The binder covered a stretch of β-strands on a DUF4352 domain-containing protein from Mycobacterium, along with neighbouring loops and the edges of short helical segments. This surface mixed exposed aromatic rings and prolines with charged side chains.

The target sequence: MAQLLGKGHLAIANSFKDRGDSRKAITGQSTEDILRNDLDMQFGQFVTDDDPYKPGKMVVTLRNKSSKSASFSVDVEALDANGNRIADDTAFVEALAPGQATRKDMFVFVTSDKFDTMKKATFKVVEASKYPPMPPPVK

The starting design, an 89-residue minibinder: MSKLNYEEVVEIVQKIKDKLEDLLSDESFAEEMEDFIEELKINEEVKEALKEVVKEFEESGKEYDPKFSFYRYFEAIKEVLRKAVKEDQ

Co-folded model of the target and the binder:
């Protein structure tokens, strides 16, 4: 179940934010700054297969609109009409060149009992982070 | 080789996420994850791919910023499982 997080998720998220240090500010930018200046995100629609045993997905397009190669992580949450969290998921894209876009399947690991609600959900970025490009290859 | 059960894969993803979230303090992560992976009802190719991600994380992932490593290796694990679910179903 990828969408709902227990106590462990809350603890690790608080640890990152509570430290207020170099790990939070790998590039020194807030989520709002990154979405404004560096990362363009487009959410597709959550769709399901006719086969109920196959996963649903939402295709997301992530584009580096900055002038330098970078890697990005995002946390996205799906919200129902009342603003309650249905699910969350992450995406990580590595070493996008300036202007480069890529597509990712998100919310693939959501149980089928949530499919109808997910089709009506609003999706919001909870956190975005920017990193230097990929580390050197493993020998 | 057993057929990949989608609901079991969802549980696998959550378990791996929880273990990765513990990376700051978990000395036994690799051993616990490899044992967990060996017990899964999935084909051996998928198990080996997952073990390679765990091994790479243990060898290199802890040398980078913990946040970077969490997202990078969790994405790698999800990609292995995404492909397995797509091909198996």
């Amino acid at each position: 179940m990828a969408q709902l997080l227990g106590k462990g998720h809350l603890a690790i998220a608080n640890s990152f934010k509570d430290r207020g240090d170099s790990r939070k500010a790998i590039t020194g930018q807030s989520t709002e700054d990154i979405l404004r200046n560096d990362l363009d995100m487009q959410f597709g629609q959550f769709v399901t297969d006719d086969d109920p045993y196959k996963p649903g997905k939402m295709v997301v397009t992530l584009r580096n609109k900055s002038s330098k190669s970078a890697s990005f992580s995002v946390d996205v949450e799906a919200l129902d009409a009342n603003g309650n969290r249905i699910a969350d998921d992450t995406a990580f894209v590595e070493a996008l060149a300036p202007g480069q876009a890529t597509r990712k399947d998100m919310f693939v690991f959501v149980t089928s009992d949530k499919f109808d609600t997910m089709k009506k959900a609003t999706f919001k970025v909870v956190e975005a982070s920017k990193y230097p490009p990929m580390p050197p290859p493993v020998k | 080789m057993s057929k990949l059960n989608y609901e079991e894969v969802v549980e696998i993803v959550q378990k791996i996420k929880d273990k990765l979230e513990d990376l700051l303090s978990d000395e036994s992560f690799a051993e616990e994850m490899e044992d967990f992976i060996e017990e899964l009802k999935i084909n051996e190719e998928v198990k080996e791919a997952l073990k390679e991600v765990v091994k790479e994380f243990e060898e290199s992932g802890k040398e980078y910023d913990p946040k970077f490593s969490f997202y990078r290796y969790f994405e790698a694990i999800k990609e292995v499982l995404r492909k397995a679910v797509k091909e198996d179903q």

The binder laid its fourth helix across the strands, with its first helix beside the target's Phe109. All structures and changes in binding were computed, and none was checked by experiment. Each variant was built on the best design so far, the working design, and compared with it.

With Glu56 to Gln, the binder was expected to bind far less tightly. Neither side chain, in the third helix, made steady contact with the target. The pose shifted and the binder's Arg82 lost its hydrogen bond to the backbone of target Asp105, but the contacts did not explain why.

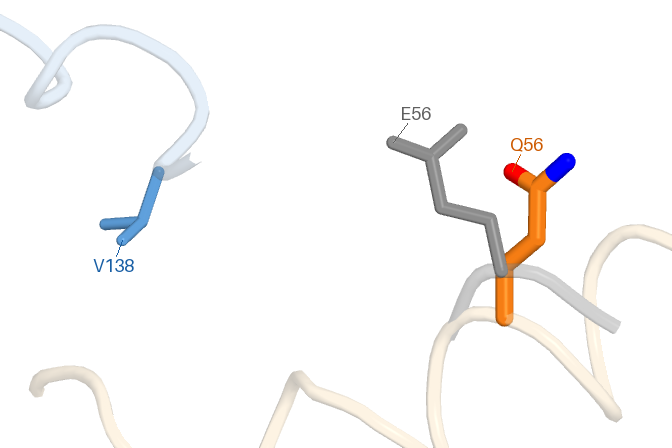
Glu56 to Gln is shown with target Val138, the old side chain in gray, the new in orange and the target in blue. Only one of the repeated predictions is pictured each time, with dashes for its possible hydrogen bonds; a bond that most other predictions lack is treated as absent in the text.

With Glu75 to Asp and Leu81 to Phe, both in the fourth helix, the predicted grip was worse. Asp75 still met the target's Phe92 and Lys104, and Phe81 still lay against its Phe109, though the pose moved. A shorter acid or a bulkier hydrophobe may have strained the fit, but their effects could not be separated.

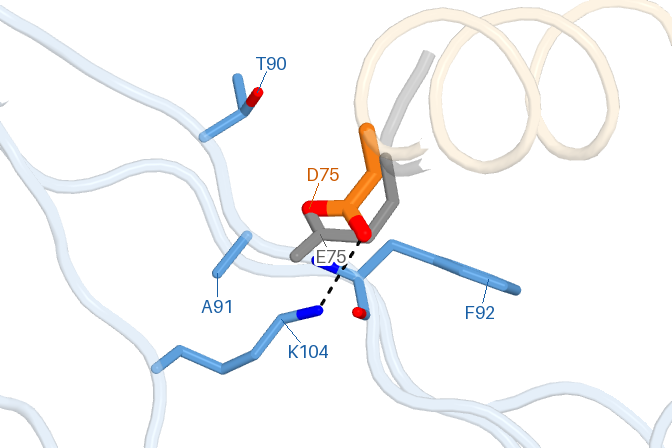
Glu75 to Asp is shown with target Thr90, Ala91, Phe92 and Lys104.

The Lys78 to Tyr replacement sharply reduced predicted affinity. From the fourth helix, the lysine had paired with the target's Asp89, hydrogen-bonded to Thr90 and rested against Phe109. Tyrosine gave no reliable pose, probably because a rigid, neutral ring could not stand in for a flexible chain with a charged tip.

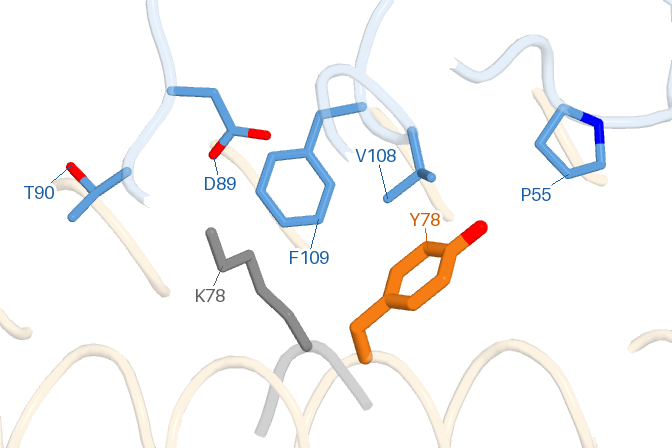
Lys78 to Tyr is shown with target Asp89, Thr90 and Phe109.

With Phe74 to Leu in place, modelled engagement was much poorer than in the working design. Both residues only grazed the target's Thr90, yet the pose shifted and the binder's Arg82 again lost its backbone hydrogen bond. The ring may have mattered for seating the fourth helix within the binder.

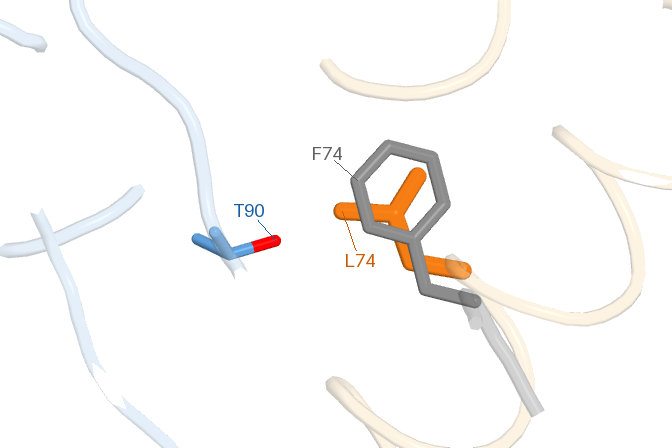
Phe74 to Leu is shown with target Thr90.

Leu81 to Tyr was predicted to be highly detrimental. Leucine had nestled against the target's Phe109, whereas tyrosine yielded no dependable pose. Together with the earlier phenylalanine variant, this suggested limited room for a ring, with the hydroxyl perhaps adding a penalty for burial.

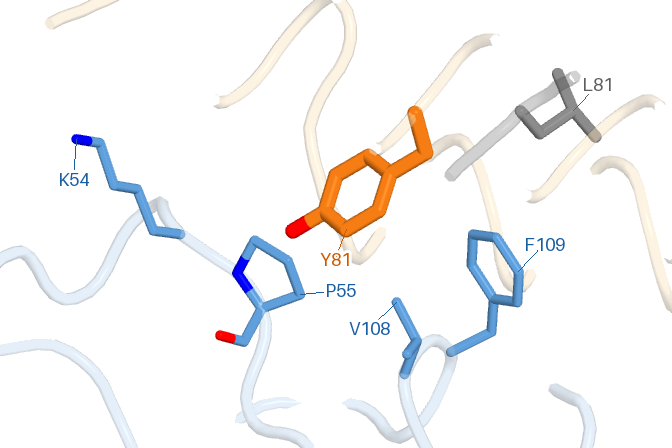
Leu81 to Tyr, overlaid on the earlier pose, is shown with target Pro55, Val108 and Phe109.

With Arg72 to Gln and Phe74 to Gly, much weaker binding was expected. The arginine had lain against the target's Phe92 and formed a salt bridge with Glu94, and the variant could not be placed with confidence. Glutamine removed that charge, while glycine removed a ring and tends to loosen helices, so either could have been responsible.

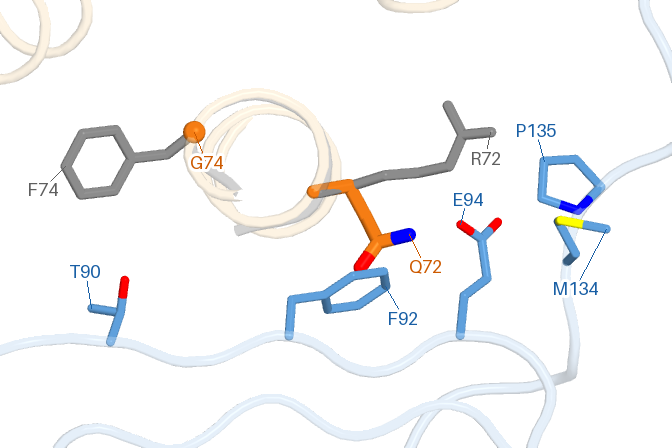
Arg72 to Gln and Phe74 to Gly, overlaid on the earlier pose, are shown with target Thr90, Phe92 and Glu94.

With Tyr71 to His, the binder had a poorer modelled hold on the target. The tyrosine had spanned the target's Ser73, Asp75, Thr90 and Phe92, hydrogen-bonding to the aspartate. Histidine kept only Ser73 and Phe92, apparently too short to reach the rest. In the shifted pose, the binder's Lys78 also lost a hydrogen bond to Thr90.

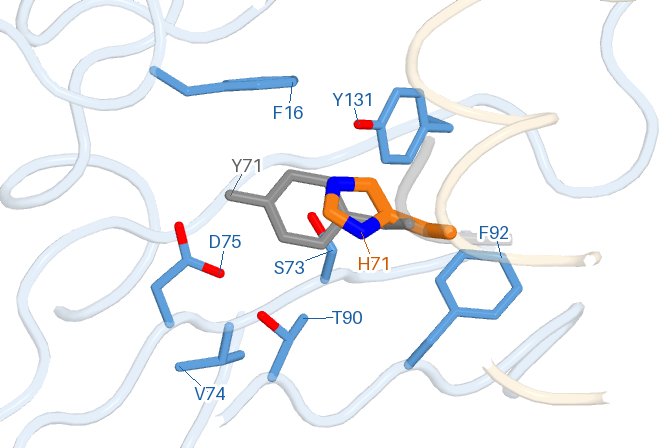
Tyr71 to His is shown with target Ser73, Asp75, Thr90 and Phe92.

Leu24 to Asp and Val85 to Tyr together were about neutral for predicted affinity. Loop position 24 made no steady target contact either way. Tyr85, late in the fourth helix, kept valine's contact with the target's Pro55 and added a hydrogen bond to the Tyr53 backbone. The pose moved, and the binder's Arg82 traded its backbone bond to Asp105 for a salt bridge while nearing the like-charged Lys57. Gains and losses may have cancelled, and the starting sequence remained the working design.

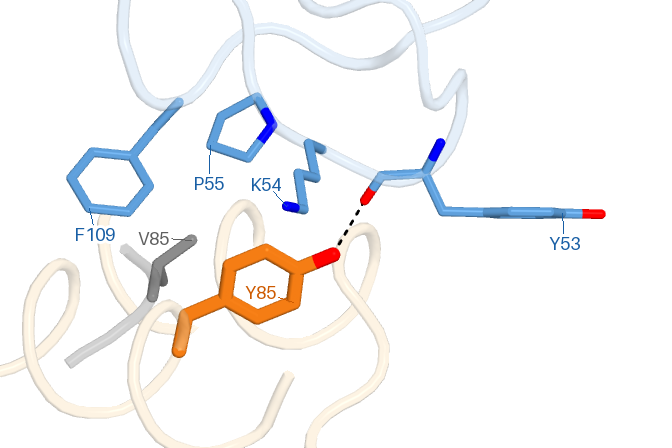
Val85 to Tyr is shown with target Tyr53, Lys54 and Pro55.

With Ala76 to Arg in place, the target was predicted to be engaged better than by the working design. Alanine had made no steady contact, but arginine reached from the fourth helix to pair with the target's Glu94. The pose also adjusted, bringing the binder's Leu24 against target Phe16, so the benefit may have gone beyond the salt bridge. This variant became the working design.

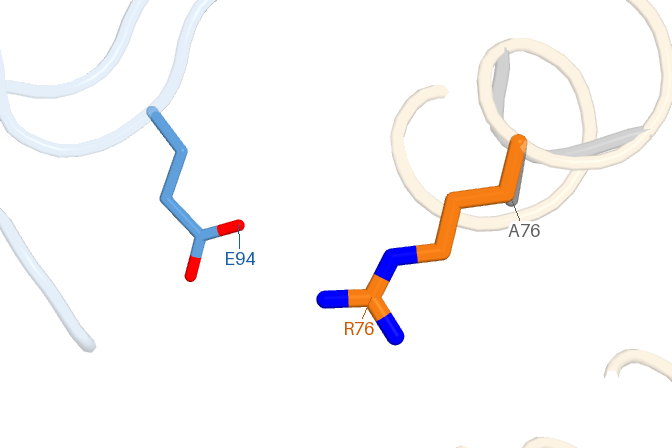
Ala76 to Arg is shown with target Glu94.

Glu63 to Met with Arg76 to Gln was predicted to leave binding much as it was. At the end of the third helix, methionine gained contact with the target's Pro137 in place of a backbone hydrogen bond to Val138. Gln76 gave up the Glu94 salt bridge, and the binder's Leu24 left Phe16. Either the methionine compensated or those contacts were worth only a modest amount. The working design kept Glu63 and Arg76.

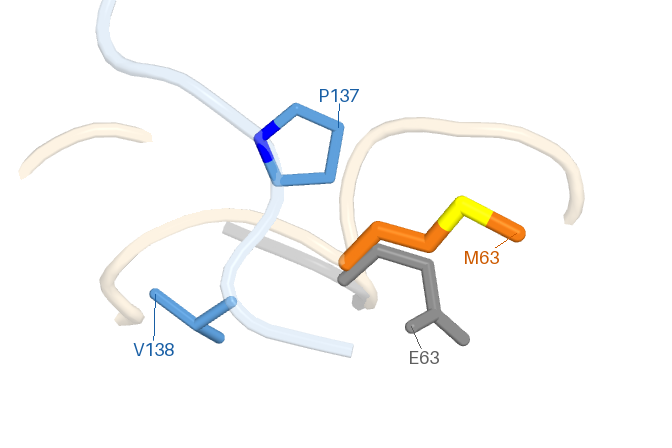
Glu63 to Met is shown with target Pro137 and Val138.

With Phe68 to Leu and Glu75 to Leu, the binder was expected to bind much more weakly. Phe68, early in the fourth helix, had sat among the target's Phe92, Tyr131 and Pro135, while Glu75 had bonded to the Phe92 backbone and paired with Lys104. No trustworthy pose emerged, plausibly because aromatic packing and polar anchoring went at once.

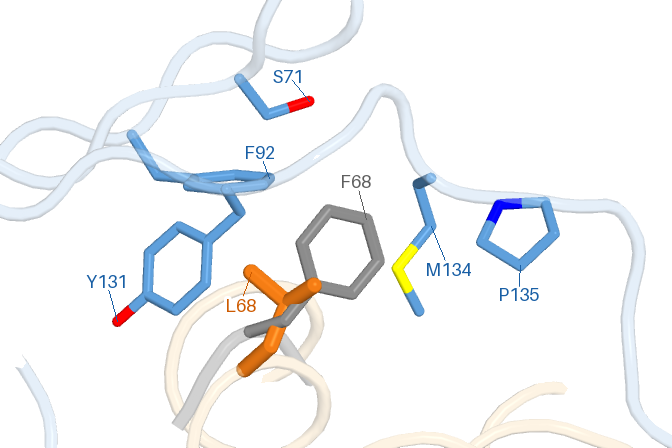
Phe68 to Leu is shown with target Phe92, Tyr131, Met134 and Pro135.

With Lys67 to Leu and Glu75 to Asn, the computed grip was far worse. Leu67 preserved the packing against the target's Phe16 and Ile26, but lost the salt bridge to Glu127 and the hydrogen bond to Ser129. Asn75 found a hydrogen bond to Thr90 but gave up Lys104 and the Phe92 backbone. Neutral side chains seemed poor substitutes for these charges, though the blame could not be divided.

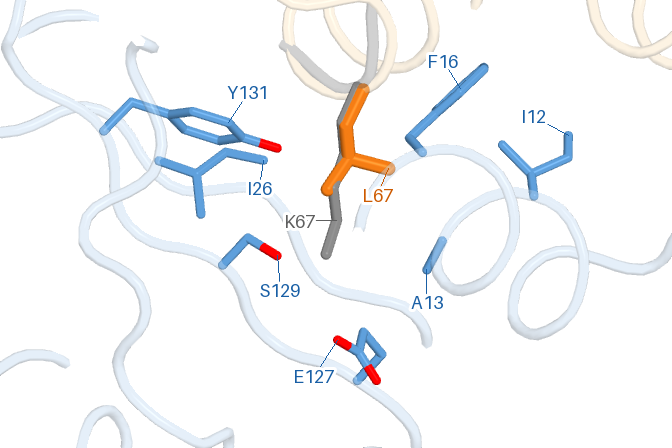
Lys67 to Leu is shown with target Phe16, Ile26, Glu127 and Ser129.

Phe68 to Leu on its own lowered predicted affinity. Leucine still touched the target's Phe92 and Tyr131 but exchanged Pro135 for Met134, and the binder's Glu63 and Tyr64 lost contacts with target Val138 and Pro136. The ring probably helped hold this proline-rich stretch in place. The loss was milder than with Glu75 to Leu included, suggesting that the glutamate also mattered.

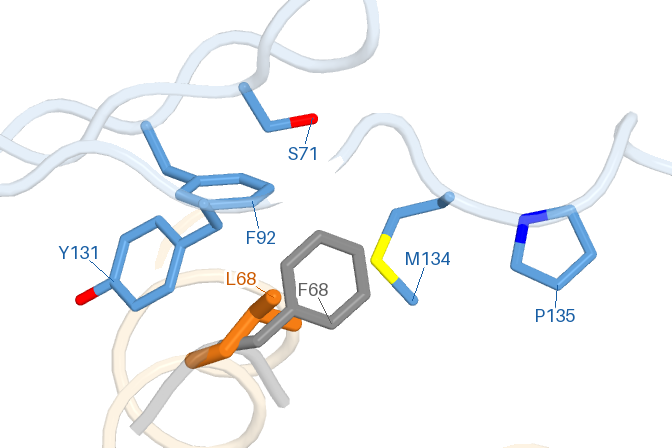
Phe68 to Leu is shown with target Phe92, Tyr131, Met134 and Pro135.

With Tyr6 to His and Val9 to Ala in the first helix, modelled engagement surpassed that of the working design. His6 kept the contact with the target's Pro55 and the hydrogen bond to the Val110 backbone, but lost the bond to Val108 and the packing on Val110. Ala9 still touched Phe109. Elsewhere, the binder's Glu63 met Pro137 and its Lys86 paired with Asp105. Smaller side chains may have let the binder settle more comfortably, though neither was tested alone. Both were carried forward.

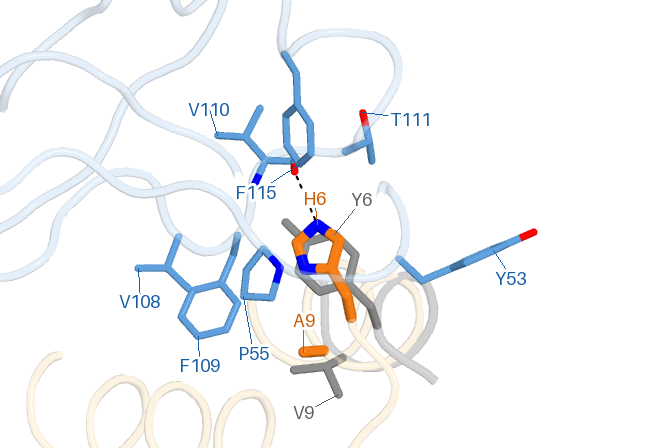
Tyr6 to His and Val9 to Ala are shown with target Pro55, Val108, Phe109 and Val110.

Glu63 to Ala was predicted to be roughly neutral. Alanine lost contact with the target's Pro137 but kept the hydrogen bond to Val138, which ran between backbones and needed no particular side chain. The working design was unchanged.

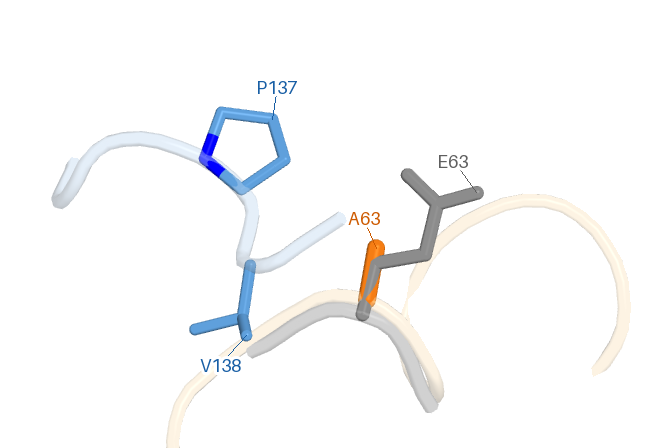
Glu63 to Ala is shown with target Pro137 and Val138.

With Asp65 to Glu and Lys67 to Arg, the binder was expected to bind about as tightly. In the loop before the fourth helix, Glu65 lost the target's Ile26 and only brushed Val138. Arg67 maintained the bonds to Glu127 and Ser129 and added packing against Phe16 and Ile26, suggesting that either long, basic residue could serve. Neither replacement was retained.

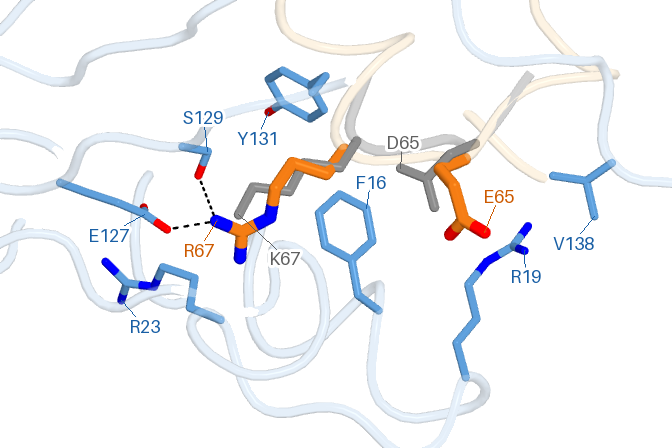
Lys67 to Arg and Asp65 to Glu are shown with target Phe16, Glu127, Ser129 and Val138.

With Val10 to Ala, the predicted grip weakened. Valine had reached from the first helix to both Phe109 and Thr111 of the target, whereas alanine reached only Phe109. The binder's Arg82 also lost its hold on Phe109 and the Asp105 backbone, so the branched side chain may have helped brace this end of the interface.

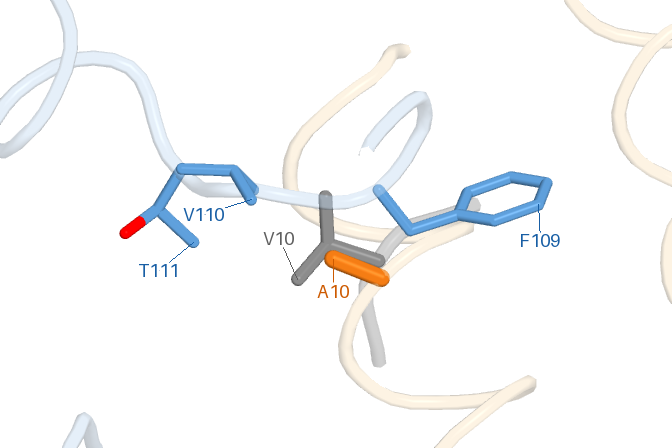
Val10 to Ala is shown with target Phe109, Val110 and Thr111.

The Phe68 to Ala replacement reduced computed affinity. Alanine stayed beside the target's Phe92 and Tyr131 but could not reach Pro135. The pose shifted, and the binder's Glu63 and Tyr64 let go of target Pro137, with Glu63 also losing its bond to Val138. As with leucine, removing the ring seemed to loosen the hold on the proline-rich stretch.

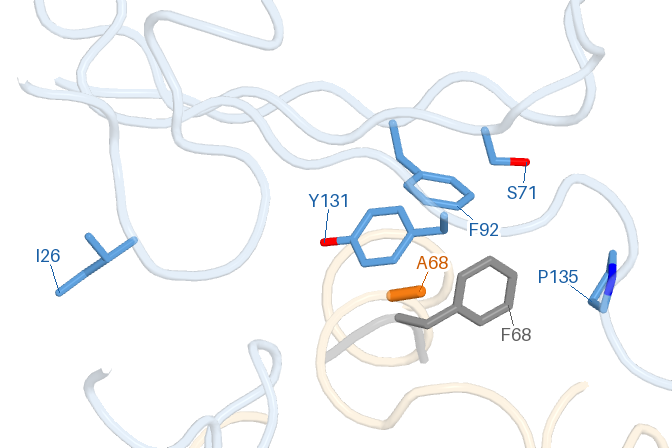
Phe68 to Ala is shown with target Phe92, Tyr131 and Pro135.

The best design overall combined Tyr6 to His, Val9 to Ala and Ala76 to Arg. It had a confidently modelled interface and was predicted to bind far better than the starting design.

Its sequence: MSKLNHEEAVEIVQKIKDKLEDLLSDESFAEEMEDFIEELKINEEVKEALKEVVKEFEESGKEYDPKFSFYRYFERIKEVLRKAVKEDQ

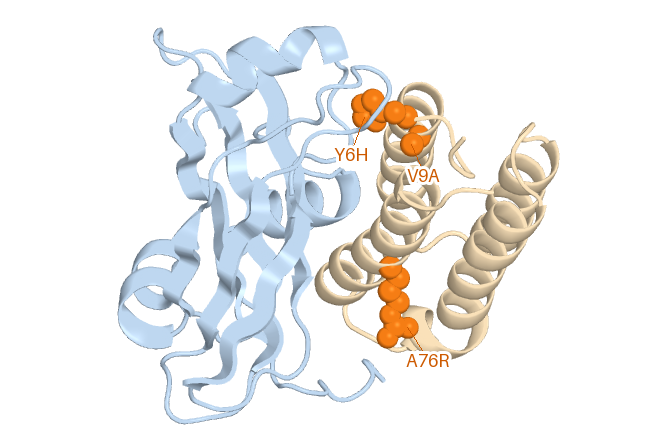
The final complex is shown with the target in pale blue, the binder in pale orange and the side chains that differ from the start as orange spheres.

The predictions favored a fourth helix with aromatic residues at its centre of contact: Phe68 against the target's Phe92, Tyr131 and Pro135, and Tyr71 reaching the target's Asp75. Around them they favored long side chains of complementary charge, with Lys or Arg at binder position 67 facing Glu127, Arg72 and Arg76 facing Glu94, Glu75 facing Lys104, and Lys78 facing Asp89. Several of these were tested only in paired replacements, and Arg76 appeared less essential.

Around the target's Phe109, the models preferred aliphatic residues at binder positions 10 and 81, Val and Leu respectively, along with the smaller His6 and Ala9 as a pair. Position 63 was tolerant. The changes to avoid were shrinking the rings at 68 and 71, neutralizing the charges at 67, 72, 75 and 78, and putting a ring at 81. Glu56 and Phe74 were also best left alone, although they made little or no contact with the target.